Q: The target is Co-chaperone DjlA N-terminal domain-containing protein, from Bacteroidota.

Target sequence: MVVNYQRIYEHAGYLFYAIAAADGAIKDAELSVIKDLINKEWLPLEDSTDEFGTDEAHYILMTFDILMDRGLSADEAFEVFKDYFDTHKGAFTEPVRQKIKLTAAAVARAFAGQNKAESRYLKELKKMVG

Starting binder: SDPFLAAKAAQKRAVIRDFMKEESDPNPSAARLEELQRQLAQIVREILAHLRRQGRPLTKAVKKLLRQIIGDRQRMGGGDPLIREAEELIAASN

Backbone model:
């Protein structure tokens, strides 16, 4: 299987959007926190300088912004991530899975703790990625 | 540093963002997607020509940019002579 790493980061964006949008429209203060989290947590998996703006965070953030513009529902976004993960499990290496879990939990905490929808997404994510 | 490459990398990101945005439209325009693919191809050709003219060993950052270009072209539709050219530059520098 040929792995396209851009697609993995794109779909991580779907997941983080789903969690952020779980109880309605994303507020400006929440958006700023999410962008900071993604930038901070998603340093390149290989050691390199980002002289040319090649950090994986760019793909995650581009996807997030596009989904905001489309107004996709949280459930629709989560299902897109789930379908991609279920058909590309081998492409999600253990370091990537761990970073996805940690980032998802951090996004959920940023919204005044967890609500039932966010908790359901986090529980399902844990079952999927281990 | 290489200001030409930095400018082209930024142009590439803008084209990729526009492509992803159009692709996600409920009613995407095939003509618009093809135009964006052509714009990306031109940017990639300019990057490759620039690197060949320099003739210097590729830095780690430049190799990362070329790998991202390969991924971008694959994401947009697979089979692509520019992918092979980028792979050849990386291989020649190793």
């Amino acid at each position: 299987m040929v792995v396209n790493y851009q697609r993995i980061y794109e779909h991580a964006g779907y997941l983080f959007y789903a969690i952020a949008a779980a109880d309605g429209a994303i507020k400006d203060a929440e958006l700023s926190v999410i962008k900071d989290l993604i930038n901070k947590e998603w340093l390149p998996l290989e050691d390199s300088t980002d002289e040319f703006g090649t950090d994986e965070a760019h793909y995650i953030l581009m996807t997030f912004d596009i989904l905001m513009d489309r107004g996709l529902s949280a459930d629709e976004a989560f299902e897109v991530f789930k379908d991609y993960f279920d058909t590309h499990k081998g492409a999600f290496t253990e370091p990537v899975r761990q970073k996805i879990k940690l980032t998802a939990a951090a996004v959920a905490r940023a919204f005044a703790g967890q609500n039932k929808a966010e908790s359901r997404y986090l529980k399902e994510l844990k079952k999927m990625v281990g | 540093s290489d200001p030409f490459l930095a400018a082209k990398a930024a142009q590439k990101r803008a084209v990729i963002r526009d492509f992803m945005k159009e692709e996600s439209d409920p009613n995407p325009s095939a003509a618009r997607l093809e135009e964006l693919q052509r714009q990306l191809a031109q940017i990639v050709r300019e990057i490759l020509a620039h690197l060949r003219r320099q003739g210097r060993p590729l830095t780690k950052a430049v190799k990362k940019l070329l790998r991202q270009i390969i991924g971008d072209r694959q994401r947009m539709g697979g089979g692509d002579p520019l992918i092979r050219e980028a792979e050849e530059l990386i291989a020649a520098s190793n």

A: All structures and binding outcomes discussed here are computed predictions, not measurements.

Q: In the binder's third helix, Arg75 forms a salt bridge with target Glu10 but lies against the similarly charged Arg7. What does arginine 75 to phenylalanine do?

A: Predicted binding is stronger, and this candidate becomes the template, the design that further edits build on. Phe75 rests against target Gln6, Arg7 and Glu10, with a backbone hydrogen bond to Arg7, which also pairs with binder Glu23. Relieving repulsion while covering this patch probably outweighs the lost bridge.

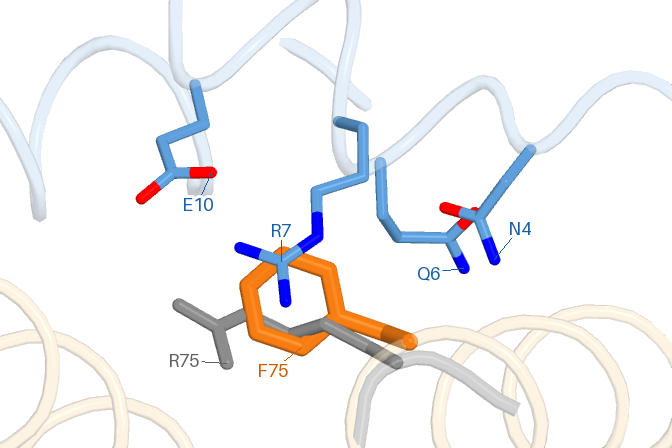
Arginine 75 to phenylalanine, with the old side chain gray, the new one orange, and target Asn4, Gln6, Arg7 and Glu10 blue. In every panel, a dashed line is a polar contact in that particular model; a bond that most other predictions lack is treated as absent in the text.

Q: On the same helix, Ala61 touches target Phe52. What about alanine 61 to tryptophan?

A: The edit is predicted to be very harmful. No reliable bound arrangement emerges, perhaps because the large ring cannot fit beside Phe52.

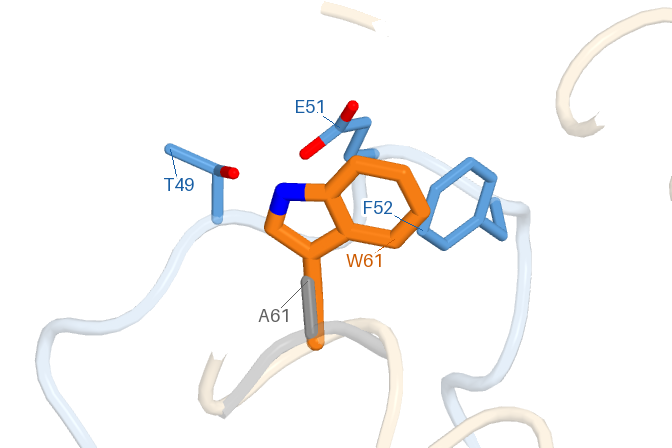
Alanine 61 to tryptophan, overlaid on the template's pose beside target Thr49, Glu51 and Phe52.

Q: Lys12, in the binder's first helix, has no consistent target contact. How does lysine 12 to methionine fare?

A: Predicted binding is much weaker, and the binder's placement becomes uncertain. The contacts do not explain why.

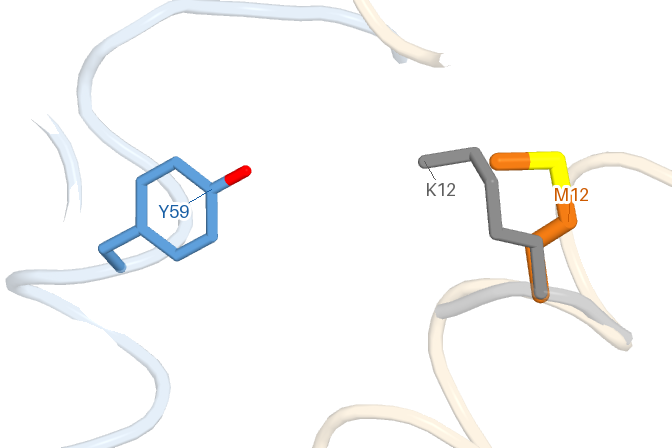
Lysine 12 to methionine, shown with target Tyr59.

Q: Binder Lys21 leans on target Ile66, while Asp25, in the following binder loop, grazes target Arg70. What about lysine 21 to methionine with aspartate 25 to glutamine?

A: Together they are predicted to be harmful. Met21 touches target Ile66 and Arg70, and Gln25 stays peripheral, but binder Phe75 loses its backbone hydrogen bond and its contact with target Glu10. That loosening may be the cost, though neither edit can be singled out.

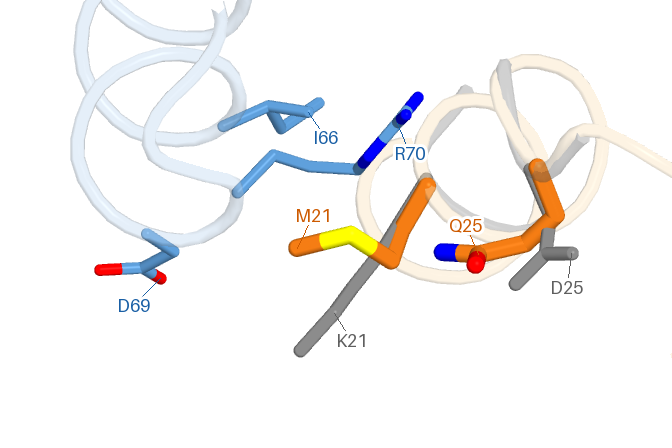
Lysine 21 to methionine and aspartate 25 to glutamine, with target Ile66, Asp69 and Arg70.

Q: Ala9, in the binder's first helix, sits against target Phe52. What follows from alanine 9 to tryptophan?

A: Much weaker binding is predicted. Trp9 contacts target Phe52 and Thr54 and hydrogen-bonds to the Phe52 backbone, yet binder Val62 loses Phe52, and binder Gly71 and Phe75 lose backbone hydrogen bonds. The bulk seems to push the third helix out of position.

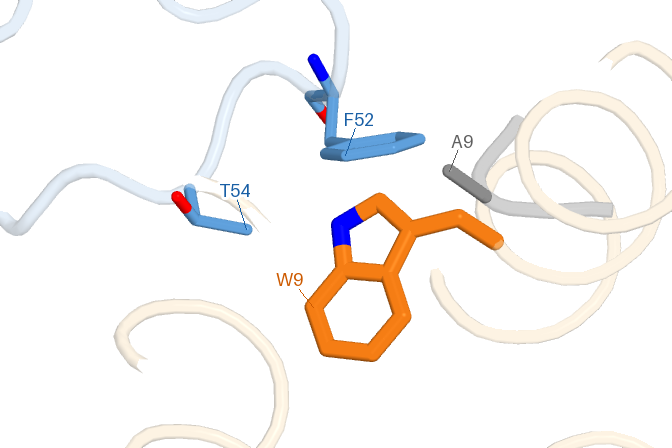
Alanine 9 to tryptophan, with target Phe52 and Thr54.

Q: And lysine 12 to tyrosine, at the binder position that lacks a steady partner?

A: This is predicted to be very harmful, leaving no dependable pose. Since both uncharged replacements fare badly, lysine may contribute through its charge or by supporting the binder's fold.

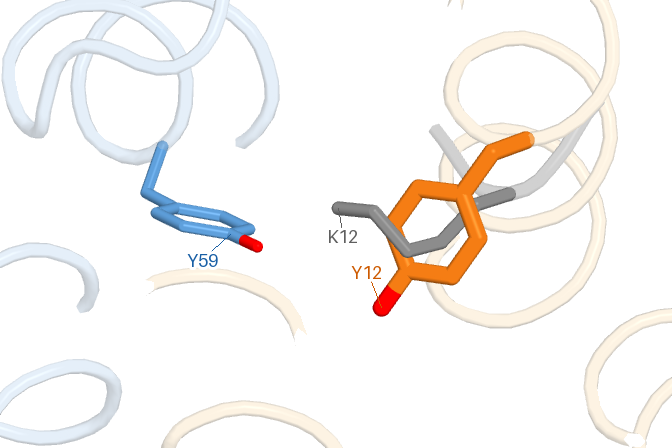
Lysine 12 to tyrosine, shown with target Tyr59.

Q: Binder Asp25 skims target Arg70, and Gly71, in the third helix, makes a backbone hydrogen bond to target Asn4. What about aspartate 25 to methionine with glycine 71 to asparagine?

A: Predicted binding weakens. Met25 settles against target Arg70, but Asn71 loses the Asn4 bond and only brushes target Gln6, while binder Phe75 loosens. A side chain at 71 may hinder close approach, although the effects cannot be separated.

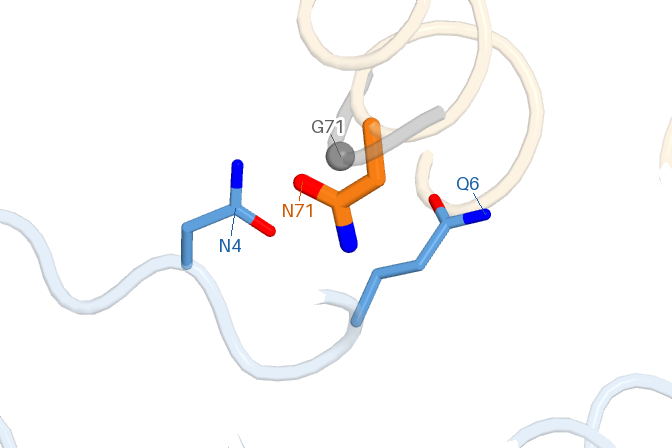
Glycine 71 to asparagine, with target Asn4 and Gln6.

Q: In the template's first helix, Arg17 forms a salt bridge with target Asp69. What if arginine 17 to tryptophan accompanies glycine 71 to serine, at the contact with target Asn4?

A: The pair is predicted to be very harmful, with no trustworthy placement on the target. Tryptophan's bulk, the loss of glycine, or both could be responsible.

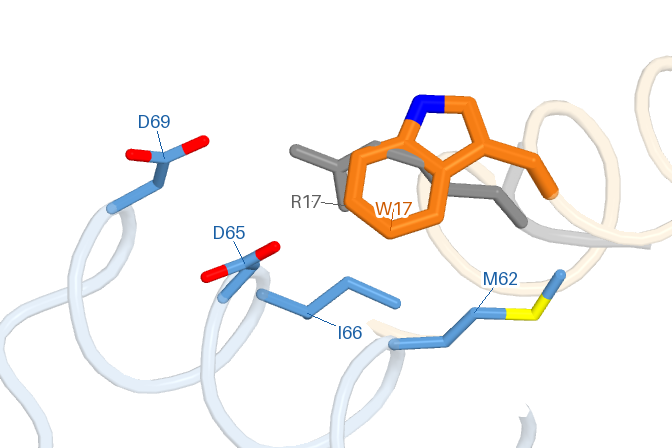
Arginine 17 to tryptophan, with target Met62, Asp65, Ile66 and Asp69.

Q: Where the binder's Ala61 meets target Phe52, how does alanine 61 to valine do?

A: It is predicted to be harmless but brings no clear gain, so the template stays. Val61 keeps the Phe52 contact, suggesting room for a small branched side chain, though not for tryptophan.

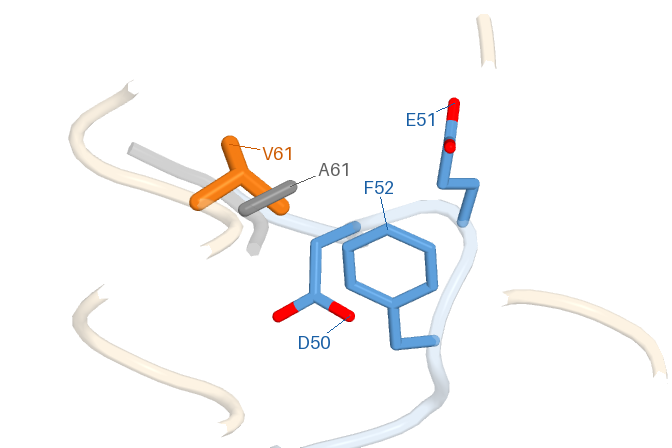
Alanine 61 to valine, with target Asp50, Glu51 and Phe52.

Q: Gln68, in the binder's third helix, touches target Thr54, hydrogen-bonds to its backbone, and has a backbone bond to target Gln6. What does glutamine 68 to leucine do?

A: Predicted binding is weaker. Leu68 keeps the Gln6 bond and lies against target Gln6, Thr54 and Tyr59, but its side chain cannot hydrogen-bond. Binder Gly71 and Phe75 also lose backbone bonds, so glutamine's amide probably helps align this helix.

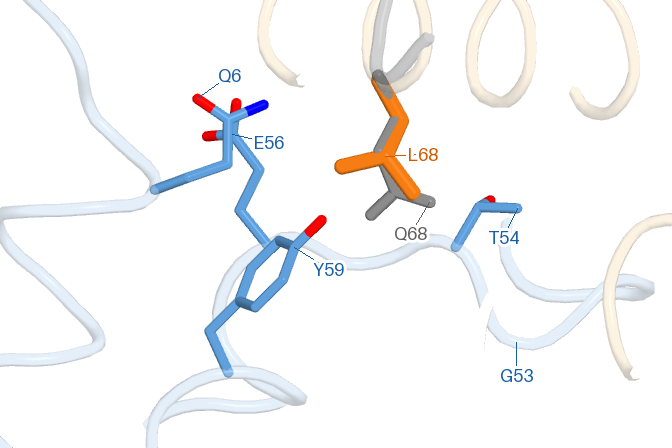
Glutamine 68 to leucine, with target Gln6, Thr54 and Tyr59.

Q: Along the binder's first helix, Ala6 just reaches target Phe52 and Lys21 rests on target Ile66. What about alanine 6 to isoleucine with lysine 21 to threonine?

A: The combination is predicted to be harmful. Ile6 meets Phe52 more fully, but the shorter Thr21 hardly reaches target Ile66 or Arg70, and binder Phe75 loses contacts. Those losses may outweigh the gain, with each edit's share unknown.

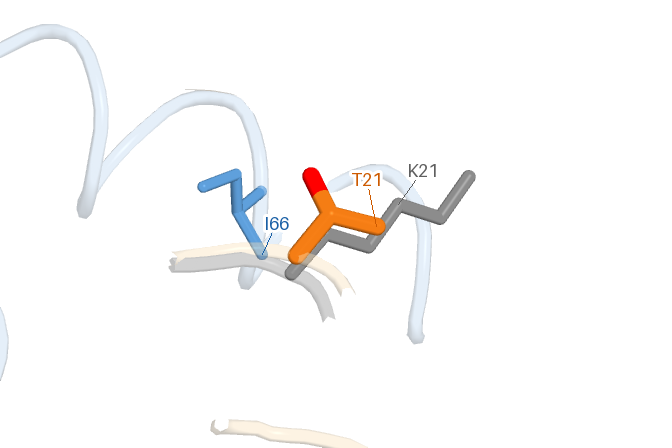
Lysine 21 to threonine, with target Ile66.

Q: Binder Lys64 lies against target Thr54, and binder Phe75 covers target Gln6, Arg7 and Glu10. How do lysine 64 to arginine and phenylalanine 75 to arginine fare together?

A: Weaker binding is predicted. Arg64 hydrogen-bonds to the backbone of target Thr49, while Arg75 regains both the Glu10 bridge and the unfavorable approach to Arg7. The first candidate points to position 75 as a likely cause, leaving Arg64's effect unclear.

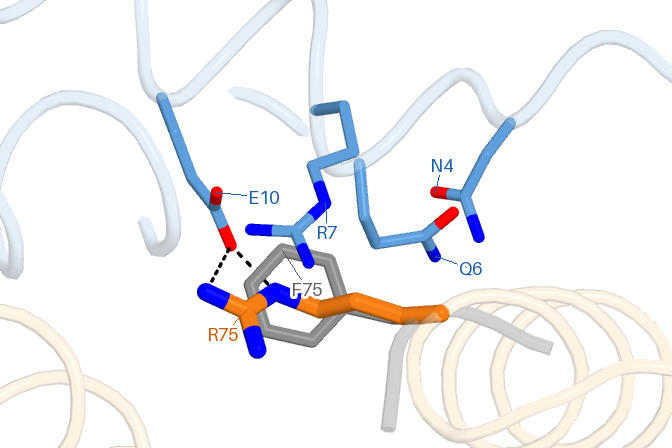
Phenylalanine 75 to arginine, with target Gln6, Arg7 and Glu10.

Q: Val62, in the binder's third helix, contacts target Phe52. What happens with valine 62 to tyrosine?

A: Predicted binding is far weaker. Tyr62 still touches Phe52, but binder Gln68, Gly71 and Phe75 lose hydrogen bonds to the target. The larger ring plausibly shifts the helix.

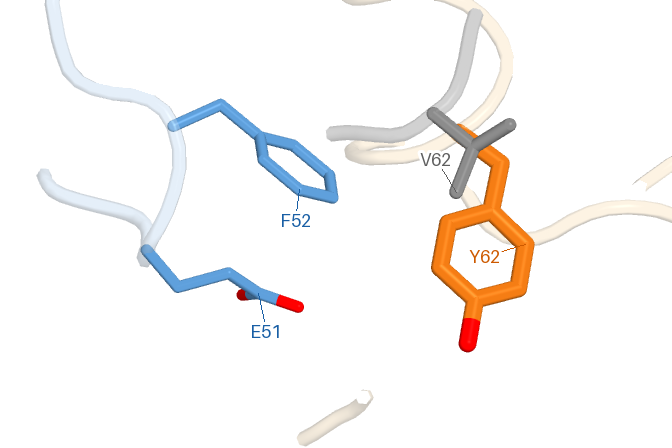
Valine 62 to tyrosine, with target Glu51 and Phe52.

Q: What about arginine 17 to tyrosine, where the binder pairs with target Asp69?

A: The edit is predicted to be helpful and joins the template. Tyr17 lies across target Met62 and Ile66, while binder Lys21 takes over the Asp69 bridge. The ring probably suits this hydrophobic patch well enough to offset a lost hydrogen bond between binder Gln68 and target Thr54.

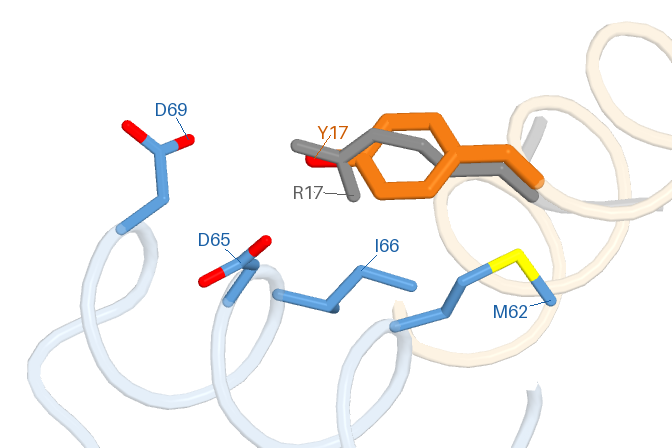
Arginine 17 to tyrosine, with target Met62, Asp65, Ile66 and Asp69.

Q: Binder Asp25 still only brushes target Arg70. What does aspartate 25 to glycine do?

A: Predicted binding is essentially unchanged, and the edit is not kept. Gly25 is just as peripheral, suggesting that the aspartate adds little.

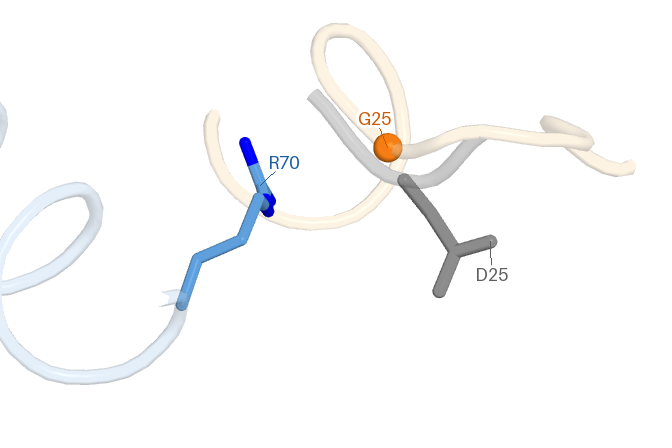
Aspartate 25 to glycine, with target Arg70.

Q: And aspartate 25 to glycine together with alanine 86 to valine, a position in the binder's fourth helix with no steady target contact?

A: Predicted binding is stronger, and both edits enter the template. Gly25 grazes target Arg70, Val86 stays off the interface, and binder Arg13 gains a hydrogen bond to the backbone of target Gly53. As glycine alone is neutral, valine appears to make the difference, perhaps through the binder's own packing.

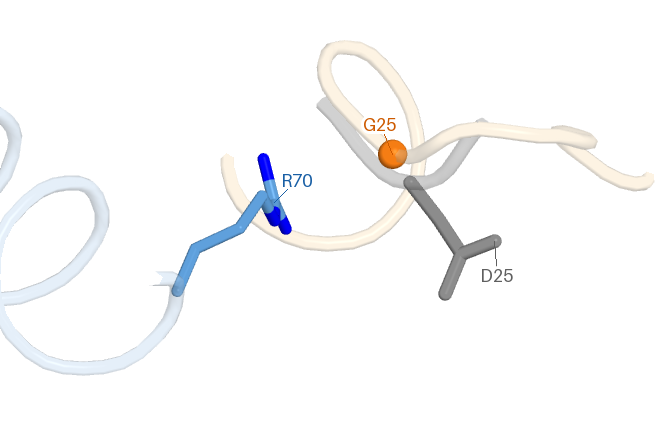
Aspartate 25 to glycine in the paired candidate, with target Arg70.

Q: Which design is best overall?

A: That candidate, whose predicted binding is much stronger than the starting binder's, with a confidently modelled interface. It carries arginine 17 to tyrosine, aspartate 25 to glycine, arginine 75 to phenylalanine and alanine 86 to valine.

Final binder: SDPFLAAKAAQKRAVIYDFMKEESGPNPSAARLEELQRQLAQIVREILAHLRRQGRPLTKAVKKLLRQIIGDRQFMGGGDPLIREVEELIAASN

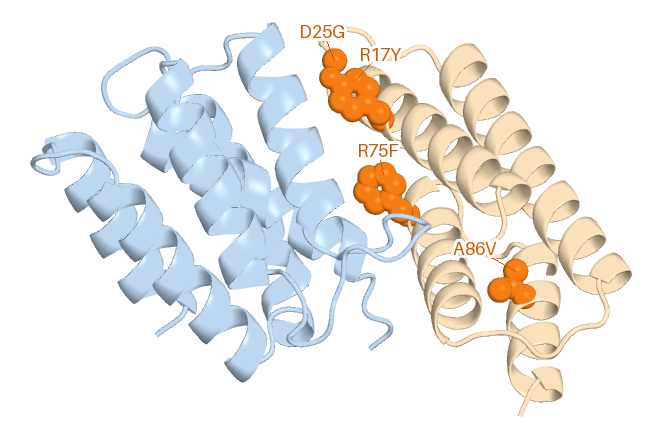
The final complex, with the target pale blue, the binder pale orange, and side chains that differ from the start as orange spheres.

Q: What does this target want from a binder?

A: The predictions favor aromatic rings at two binder positions: phenylalanine at 75, against target Gln6, Arg7, Glu10 and Tyr59, and tyrosine at 17, over target Met62 and Ile66. Binder Met20 and Lys21 extend that packing. Around target Phe52, they favor compact nonpolar binder residues: alanine at 9, alanine or valine at 61, and valine at 62. They also favor keeping the binder's polar Gln68 and its Lys12 and, less certainly because the evidence comes from paired edits, Gly71 and Lys21.

They disfavor large rings crowding target Phe52, a positive charge at 75 beside target Arg7, and extra local packing that costs the third helix its backbone hydrogen bonds to target Asn4 and Arg7.